Designing a minibinder against a bacterial isochorismatase

The binder covers a patch of helices and neighbouring loops on 2,3-dihydro-2,3-dihydroxybenzoate synthetase, a bacterial isochorismatase. All structures and binding outcomes here are computer predictions rather than measurements.

Target sequence: MALPKSVSYPMPTDLPENTVDWTIDPRRAVLLVHDMQEYFVRAFDRTADPLATVVPNIDTIRQSAYEAGIPVVYTAQPGDQDPAERALLTDFWGPGLADDPALTSVVAELAPREDDVQLTKWRYSAFIRTDLRERMHAWGRDQLVVTGVYAHIGCLSTALDGFMRDVQVFVVADGVADFSRREHTEALQYLAARCAAVVPAADAVRRLRTGALSVSG

Starting binder, 65 residues: MREEVIAFLRRAAGRDPEAELLLINGQLNPAYRATPYYQLLLRRALMRHLGLSPEEAERVARAFR

Structure prediction before any mutation:
């Protein structure tokens, strides 16, 4: 199945009711910027919603994380994946992206900083074949704030997997994007009902910034 | 007009996380103010906190772009 092209749709505004009452705590949180690579972003019309909103929202969330000393983690799929390593993904998606910086790079607006953690993405979940959980443990952090693409695939899978690893996952409703409004909305409904808290970017920004408020100033 | 909207967002930001996001995103990159979602949220904040009619909120938000 090839990636869609020129995707645009109105950002969902009616968020599902959360089953849990979790709140983002800047002392416990890690920000995930999930697969915001040129290859995956080119599915969208970048001048229209949802992507035109998602990029600035992620940028603002990560600035808030930086100000509060919160780790920022990127995932990115490698180019020219060995078929043996890519395995069953080829059956759904073909051989994957070429090893070309024009495709593999995170979009310029969200370029990782030198101190950011960059993990190689091998499967739908960011936890699979990475040391993400180990890093979270070493930091003493058990909350993951998920942004990026695509809401019903990698974002959803990461949230479900994190939940099963005793991580409280927050999926940012207007910090993720998908192939269609329907798939975006359905992913949020599943997440809120089963394994995550769905929060707006405004809440994520507000909560993460409270970590900076503990600094005299 | 722009300064008045910025002043409004600053006043609302303490009690309205959406107003806070609008303020931050608009300062980070003014081009973000033109997106349909930003415009939607700004109209909502104007109506909620200043009691503007939908028509007046649209006029004010469009001018802020």

On the target, one helical stretch presents Thr53, Pro56, Asn57 and Thr60, another presents Ala202, Val205, Arg206 and Arg209, and loops supply Met11, Thr13, Asp49 and Asp174. The binder lays its second helix against the helical part and reaches the loops with its fourth. Every mutation is in the binder, and each mutant is built from and compared with the baseline, the best design so far.

The first mutant changes glutamate 18 to tryptophan and tyrosine 37 to histidine. Glu18 grazes the target's Ala202. Tyr37, in the fourth helix, packs against the target's Met11, Thr13, Thr53 and Asp174, and hydrogen-bonds to Asp174 and, through its backbone, to Asp49. If both mutations are applied, binding is predicted to go down. No reliable pose emerges. Histidine may be too short to reach Asp174, though the bulky tryptophan could also be responsible.

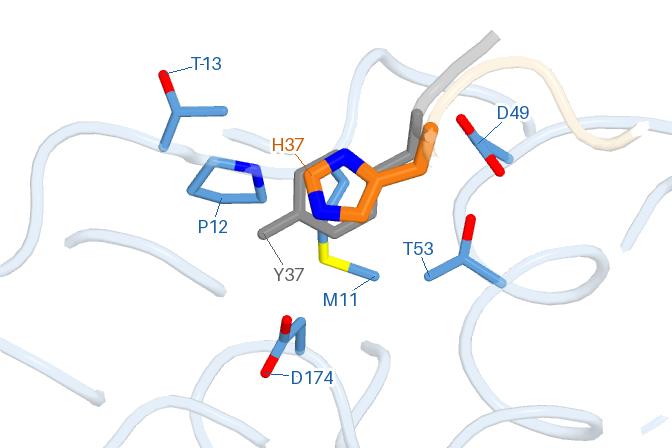
Tyrosine 37 to histidine near the target's Met11, Thr13 and Asp174, with the old side chain gray, the new one orange and target residues blue. Here and below, any dashes link polar atoms that lie close in one sampled model; some don't hold up in repeat predictions, and the text doesn't count them.

Next come proline 17 to histidine and tyrosine 37 to lysine. Pro17, in the second helix, rests on the target's Ala202 and Arg206, while Tyr37 sits against the loops. This pair gives a far looser predicted binder than the baseline, with no trustworthy placement. Lysine could in principle pair with an aspartate, but it lacks a flat packing face, and losing proline may unsettle the helix start.

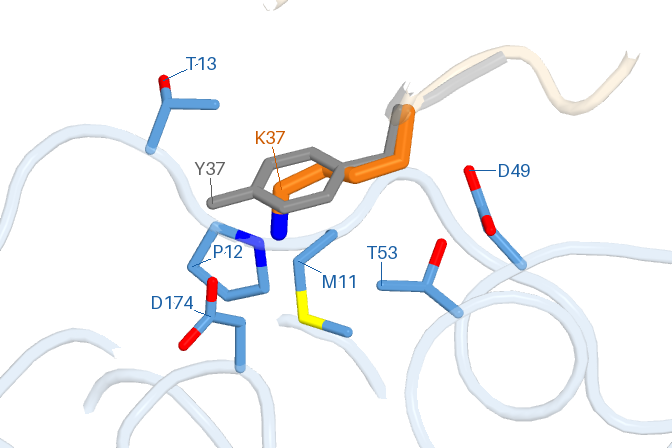
Tyrosine 37 to lysine, overlaid on the earlier pose, near the target's Met11, Thr13 and Asp174.

Leucine 21 to isoleucine and leucine 28 to methionine alter second-helix residues that contact the target's Ala202 and Asp59, respectively. Once they are introduced, the modelled interaction weakens sharply and the pose becomes uncertain. Both replacements are hydrophobic, so shape may matter: isoleucine branches close to the backbone, and methionine is more flexible than leucine.

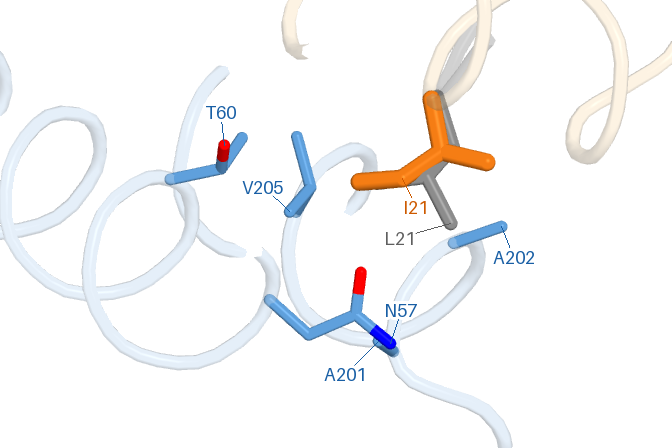
Leucine 21 to isoleucine near the target's Thr60, Ala202 and Val205.

Another mutant combines leucine 21 to threonine with asparagine 25 to glutamine. Leu21 lies on the target's Ala202, and Asn25, one turn along, hydrogen-bonds to its Asn57 and Thr60. The complex is predicted to hold much less tightly than the baseline, and its geometry is unresolved. Threonine offers less nonpolar surface and glutamine moves the amide outward, but this pair alone cannot separate their effects.

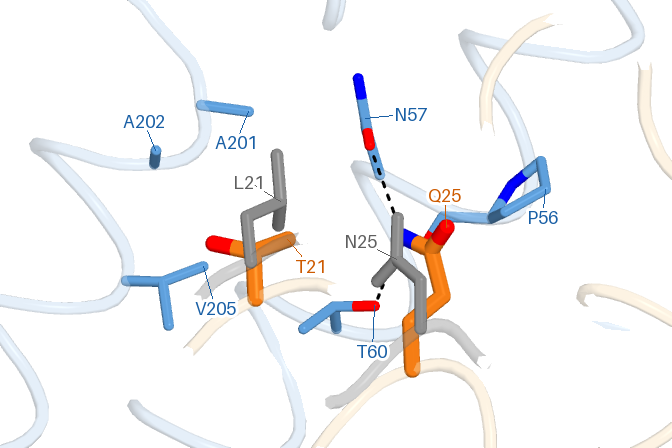
Asparagine 25 to glutamine and leucine 21 to threonine near the target's Asn57, Thr60 and Ala202.

Leucine 21 to serine and asparagine 25 to alanine act on the same contacts with the target's Ala202, Asn57 and Thr60. The calculations indicate that they strongly disfavor complex formation, leaving no dependable pose. Stripping away a hydrophobic side chain and a hydrogen-bonding amide together probably leaves the helix little grip.

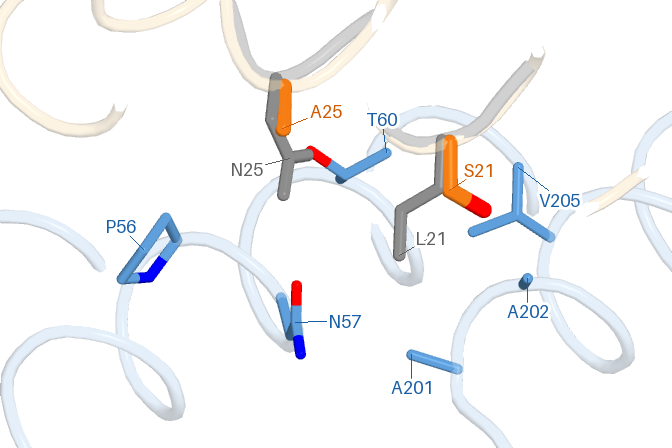
Leucine 21 to serine and asparagine 25 to alanine, overlaid on the earlier pose, near the target's Asn57, Thr60 and Ala202.

Aspartate 16 to proline and leucine 40 to tyrosine sit at the rim. Asp16, in a loop, brushes the target's Arg206, and Leu40, in the fourth helix, brushes its Thr13. With these mutations, binding is expected to fall steeply, and the binder cannot be placed with confidence. Such light contacts do not explain the loss, though proline might distort the entry to the second helix.

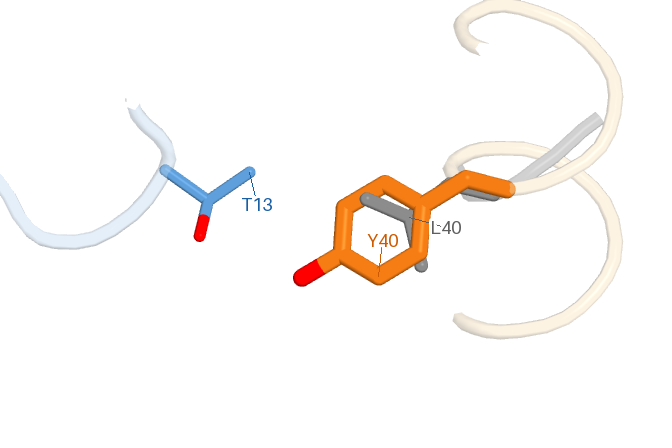
Leucine 40 to tyrosine, overlaid on the earlier pose, beside the target's Thr13.

Leucine 21 to methionine comes with tyrosine 37 to phenylalanine. Leu21 contacts the target's Ala202, and Tyr37 hydrogen-bonds to its Asp174. The result is a much looser predicted binder with no settled pose. Phenylalanine keeps the ring but lacks the hydroxyl, which suggests that the bond to Asp174 matters, although methionine may share the blame.

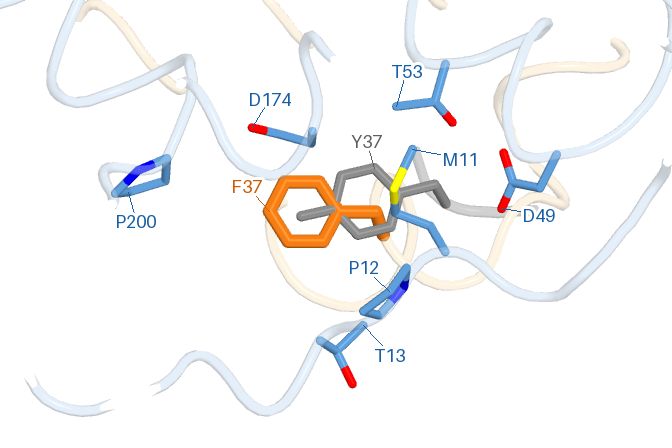
Tyrosine 37 to phenylalanine near the target's Met11, Thr13, Thr53 and Asp174.

Isoleucine 24 to leucine and tyrosine 32 to phenylalanine follow. Ile24, in the second helix, packs against the target's Thr60 and Arg209, and Tyr32, in the third, covers its Pro56. Once both are in place, the modelled interaction persists about unaltered, and the baseline stays. The new residues keep the same partners, so similar nonpolar bulk seems enough at 24, and the hydroxyl at 32 appears dispensable here.

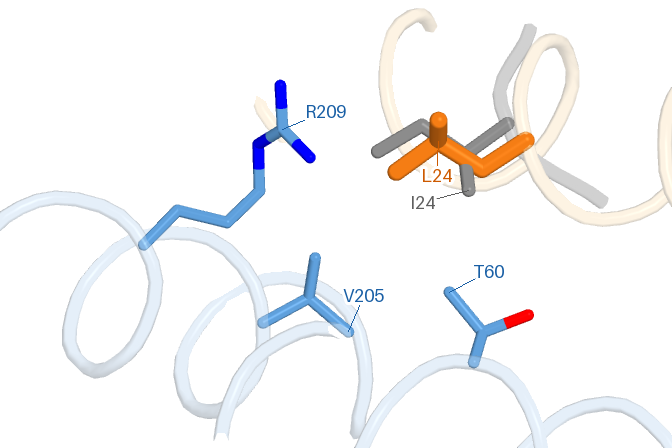
Isoleucine 24 to leucine near the target's Thr60, Val205 and Arg209.

Leucine 28 to valine is paired with proline 36 to arginine. Leu28 leans on the target's Asp59, and Pro36, in the fourth helix, only skims its Asp49. This complex is predicted to be far weaker than the baseline, without a credible pose. Valine is shorter and less suited to a helix, and losing proline could shift the neighbouring Tyr37 whatever arginine might gain from the nearby acid.

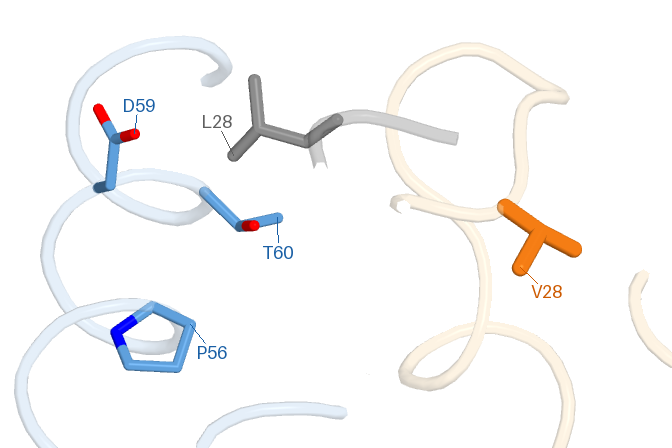
Leucine 28 to valine, overlaid on the earlier pose, near the target's Pro56, Asp59 and Thr60.

Glutamate 20 to glutamine and asparagine 25 to isoleucine both replace polar contacts on the second helix. Glu20 forms salt bridges with the target's Arg206 and Arg209, and Asn25 bonds to its Asn57 and Thr60. By calculation, the pair heavily disfavors binding, and no clear pose remains. Glutamine has no charge to offer the arginines and isoleucine has no side-chain hydrogen bonds, so either could account for the loss.

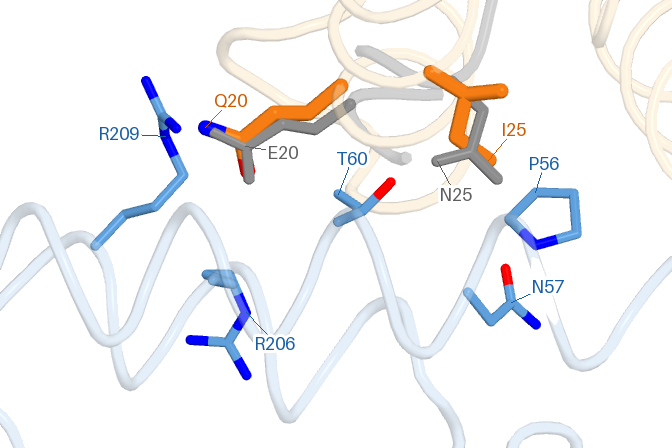
Asparagine 25 to isoleucine and glutamate 20 to glutamine near the target's Asn57, Thr60, Arg206 and Arg209.

Asparagine 25 to glutamine returns, now with glycine 26 to phenylalanine. Asn25 bonds to the target's Asn57 and Thr60, while Gly26 has no lasting contact. If these are applied, predicted binding goes up greatly, and this mutant becomes the baseline. Gln25 keeps both partners and packs on the target's Pro56, and the binder's Leu21 gains contact with the target's Val205. Phe26 makes no steady contact, but replacing glycine may stiffen the helix. Glutamine is evidently acceptable, which casts suspicion on threonine 21 in the earlier pairing, yet the gain here cannot be assigned to either mutation.

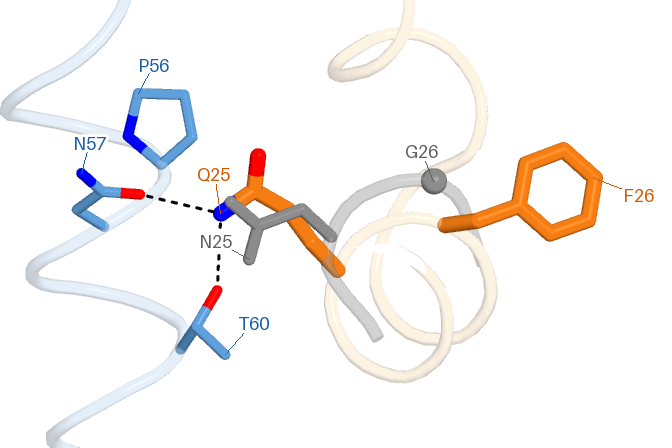
Asparagine 25 to glutamine and glycine 26 to phenylalanine, with the target's Pro56, Asn57 and Thr60.

The next mutant adds leucine 21 to phenylalanine and histidine 49 to asparagine. Leu21 now packs against the target's Thr60, Ala202 and Val205, while the binder's His49 stays off the interface. This is a tighter predicted binder, and both mutations are carried forward. Phe21 extends to the target's Ala201, and Gln25 gains a hydrogen bond to the backbone of the target's Pro56. The binder's Ala13, Pro17 and Ile24 lose contacts with Arg206, Ala202 and Thr60, respectively. The ring plausibly fills the space between the target's helices better than smaller or more flexible side chains, though the remote Asn49 could contribute.

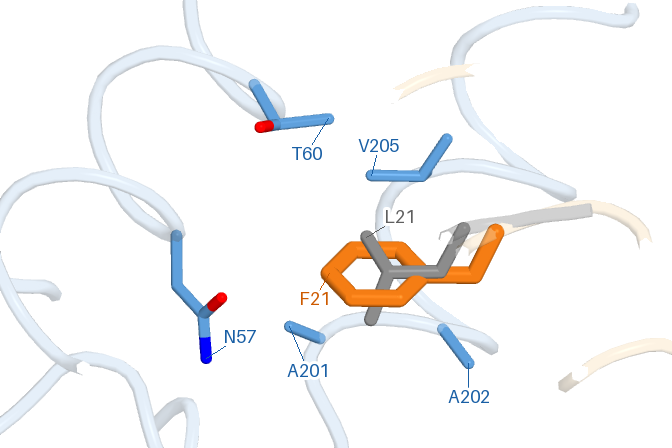
Leucine 21 to phenylalanine near the target's Thr60, Ala201, Ala202 and Val205.

Glutamine 25 to alanine accompanies tyrosine 32 to leucine. Gln25 bonds to the target's Asn57, Thr60 and Pro56 backbone, and Tyr32 here packs on its Pro56 and Asp59 and hydrogen-bonds to the latter. Once these are introduced, the modelled interaction weakens drastically and loses any reliable pose. The amide and the aromatic cover over Pro56 vanish together, and both may count. The baseline is retained.

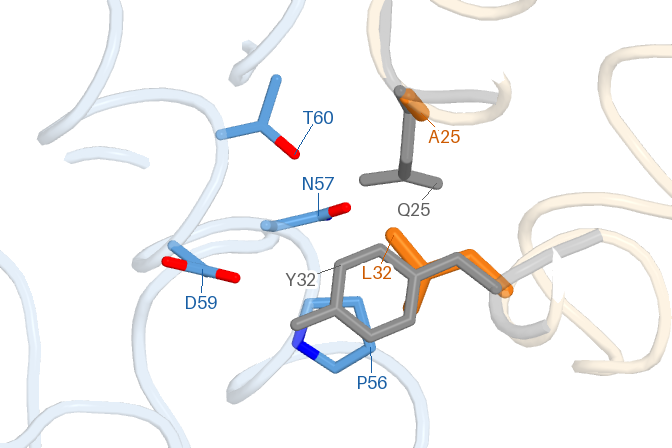
Tyrosine 32 to leucine and glutamine 25 to alanine, overlaid on the earlier pose, near the target's Pro56, Asn57, Asp59 and Thr60.

Glutamine 27 to arginine and threonine 35 to alanine lie at the margins. Gln27, in the second helix, has no persistent contact, and Thr35, in a loop, lightly touches the target's Ala52, Thr53 and Pro56. The complex is predicted to bind more tightly, making this the new baseline. Arg27 has no steady partner either, and Ala35 just grazes Thr53. The binder's Ala13 and Pro17 recover their lost contacts and Phe21 meets the target's Asn57, while Gln25 loses its bond to Asn57 and Leu28 leaves Asp59 and Thr60. The binder may be seating differently, but the contacts give no clear cause.

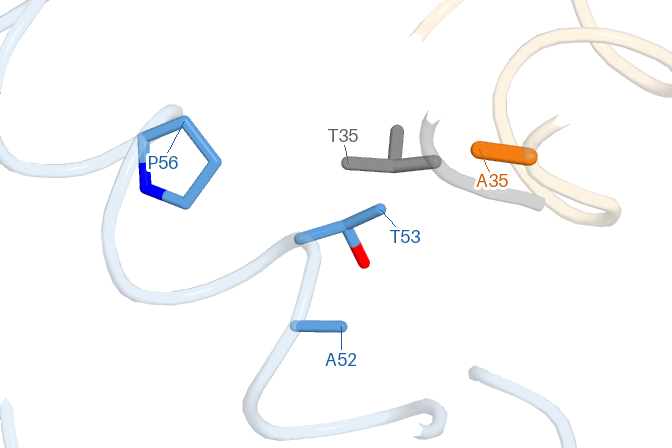
Threonine 35 to alanine near the target's Ala52, Thr53 and Pro56.

Isoleucine 24 to tryptophan and leucine 40 to threonine replace residues now resting on the target's Arg209 and Thr13, respectively. The calculations indicate that this pair strongly disfavors the complex, so neither mutation is kept. Both positions retain their partners, and the binder's Arg44 even gains a hydrogen bond to the backbone of the target's Thr13, so the contacts do not explain the loss. Tryptophan may be too large where leucine fits, or threonine may weaken the fourth helix.

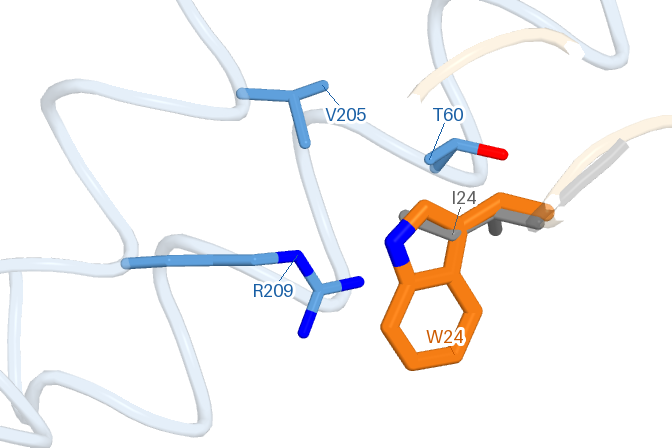
Isoleucine 24 to tryptophan near the target's Thr60, Val205 and Arg209.

The best design overall carries Phe21, Gln25, Phe26, Arg27, Ala35 and Asn49. It has a confidently modelled interface and is predicted to bind far better than the start.

Final binder: MREEVIAFLRRAAGRDPEAEFLLIQFRLNPAYRAAPYYQLLLRRALMRNLGLSPEEAERVARAFR

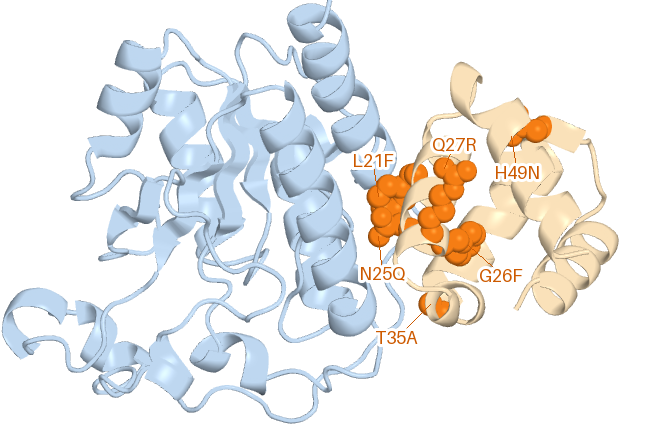
The whole final complex, with the target pale blue, the binder pale orange and side chains that differ from the start as orange spheres.

The predictions favor a broad hydrophobic ring at binder position 21, set among the target's Asn57, Thr60, Ala201, Ala202 and Val205, and an amide at 25, glutamine in the best design, bonding to Thr60 and the Pro56 backbone. They favor keeping an acid at 20 for the target's Arg206 and Arg209, a medium aliphatic side chain at 24 against Arg209, an aromatic ring at 32 over Pro56, and tyrosine at 37 for the loops and Asp174. The binder's Ala13 backbone, Pro17 and Leu40 support the edges, and its Tyr38 packs on the target's Thr53 and bonds to Asn57. Because every mutation came with a partner, the cautions are provisional, but the predictions weigh against small or beta-branched residues at 21, nonpolar residues at 25, tryptophan at 24, neutralizing Glu20, and replacing Leu28, Tyr37 or Leu40.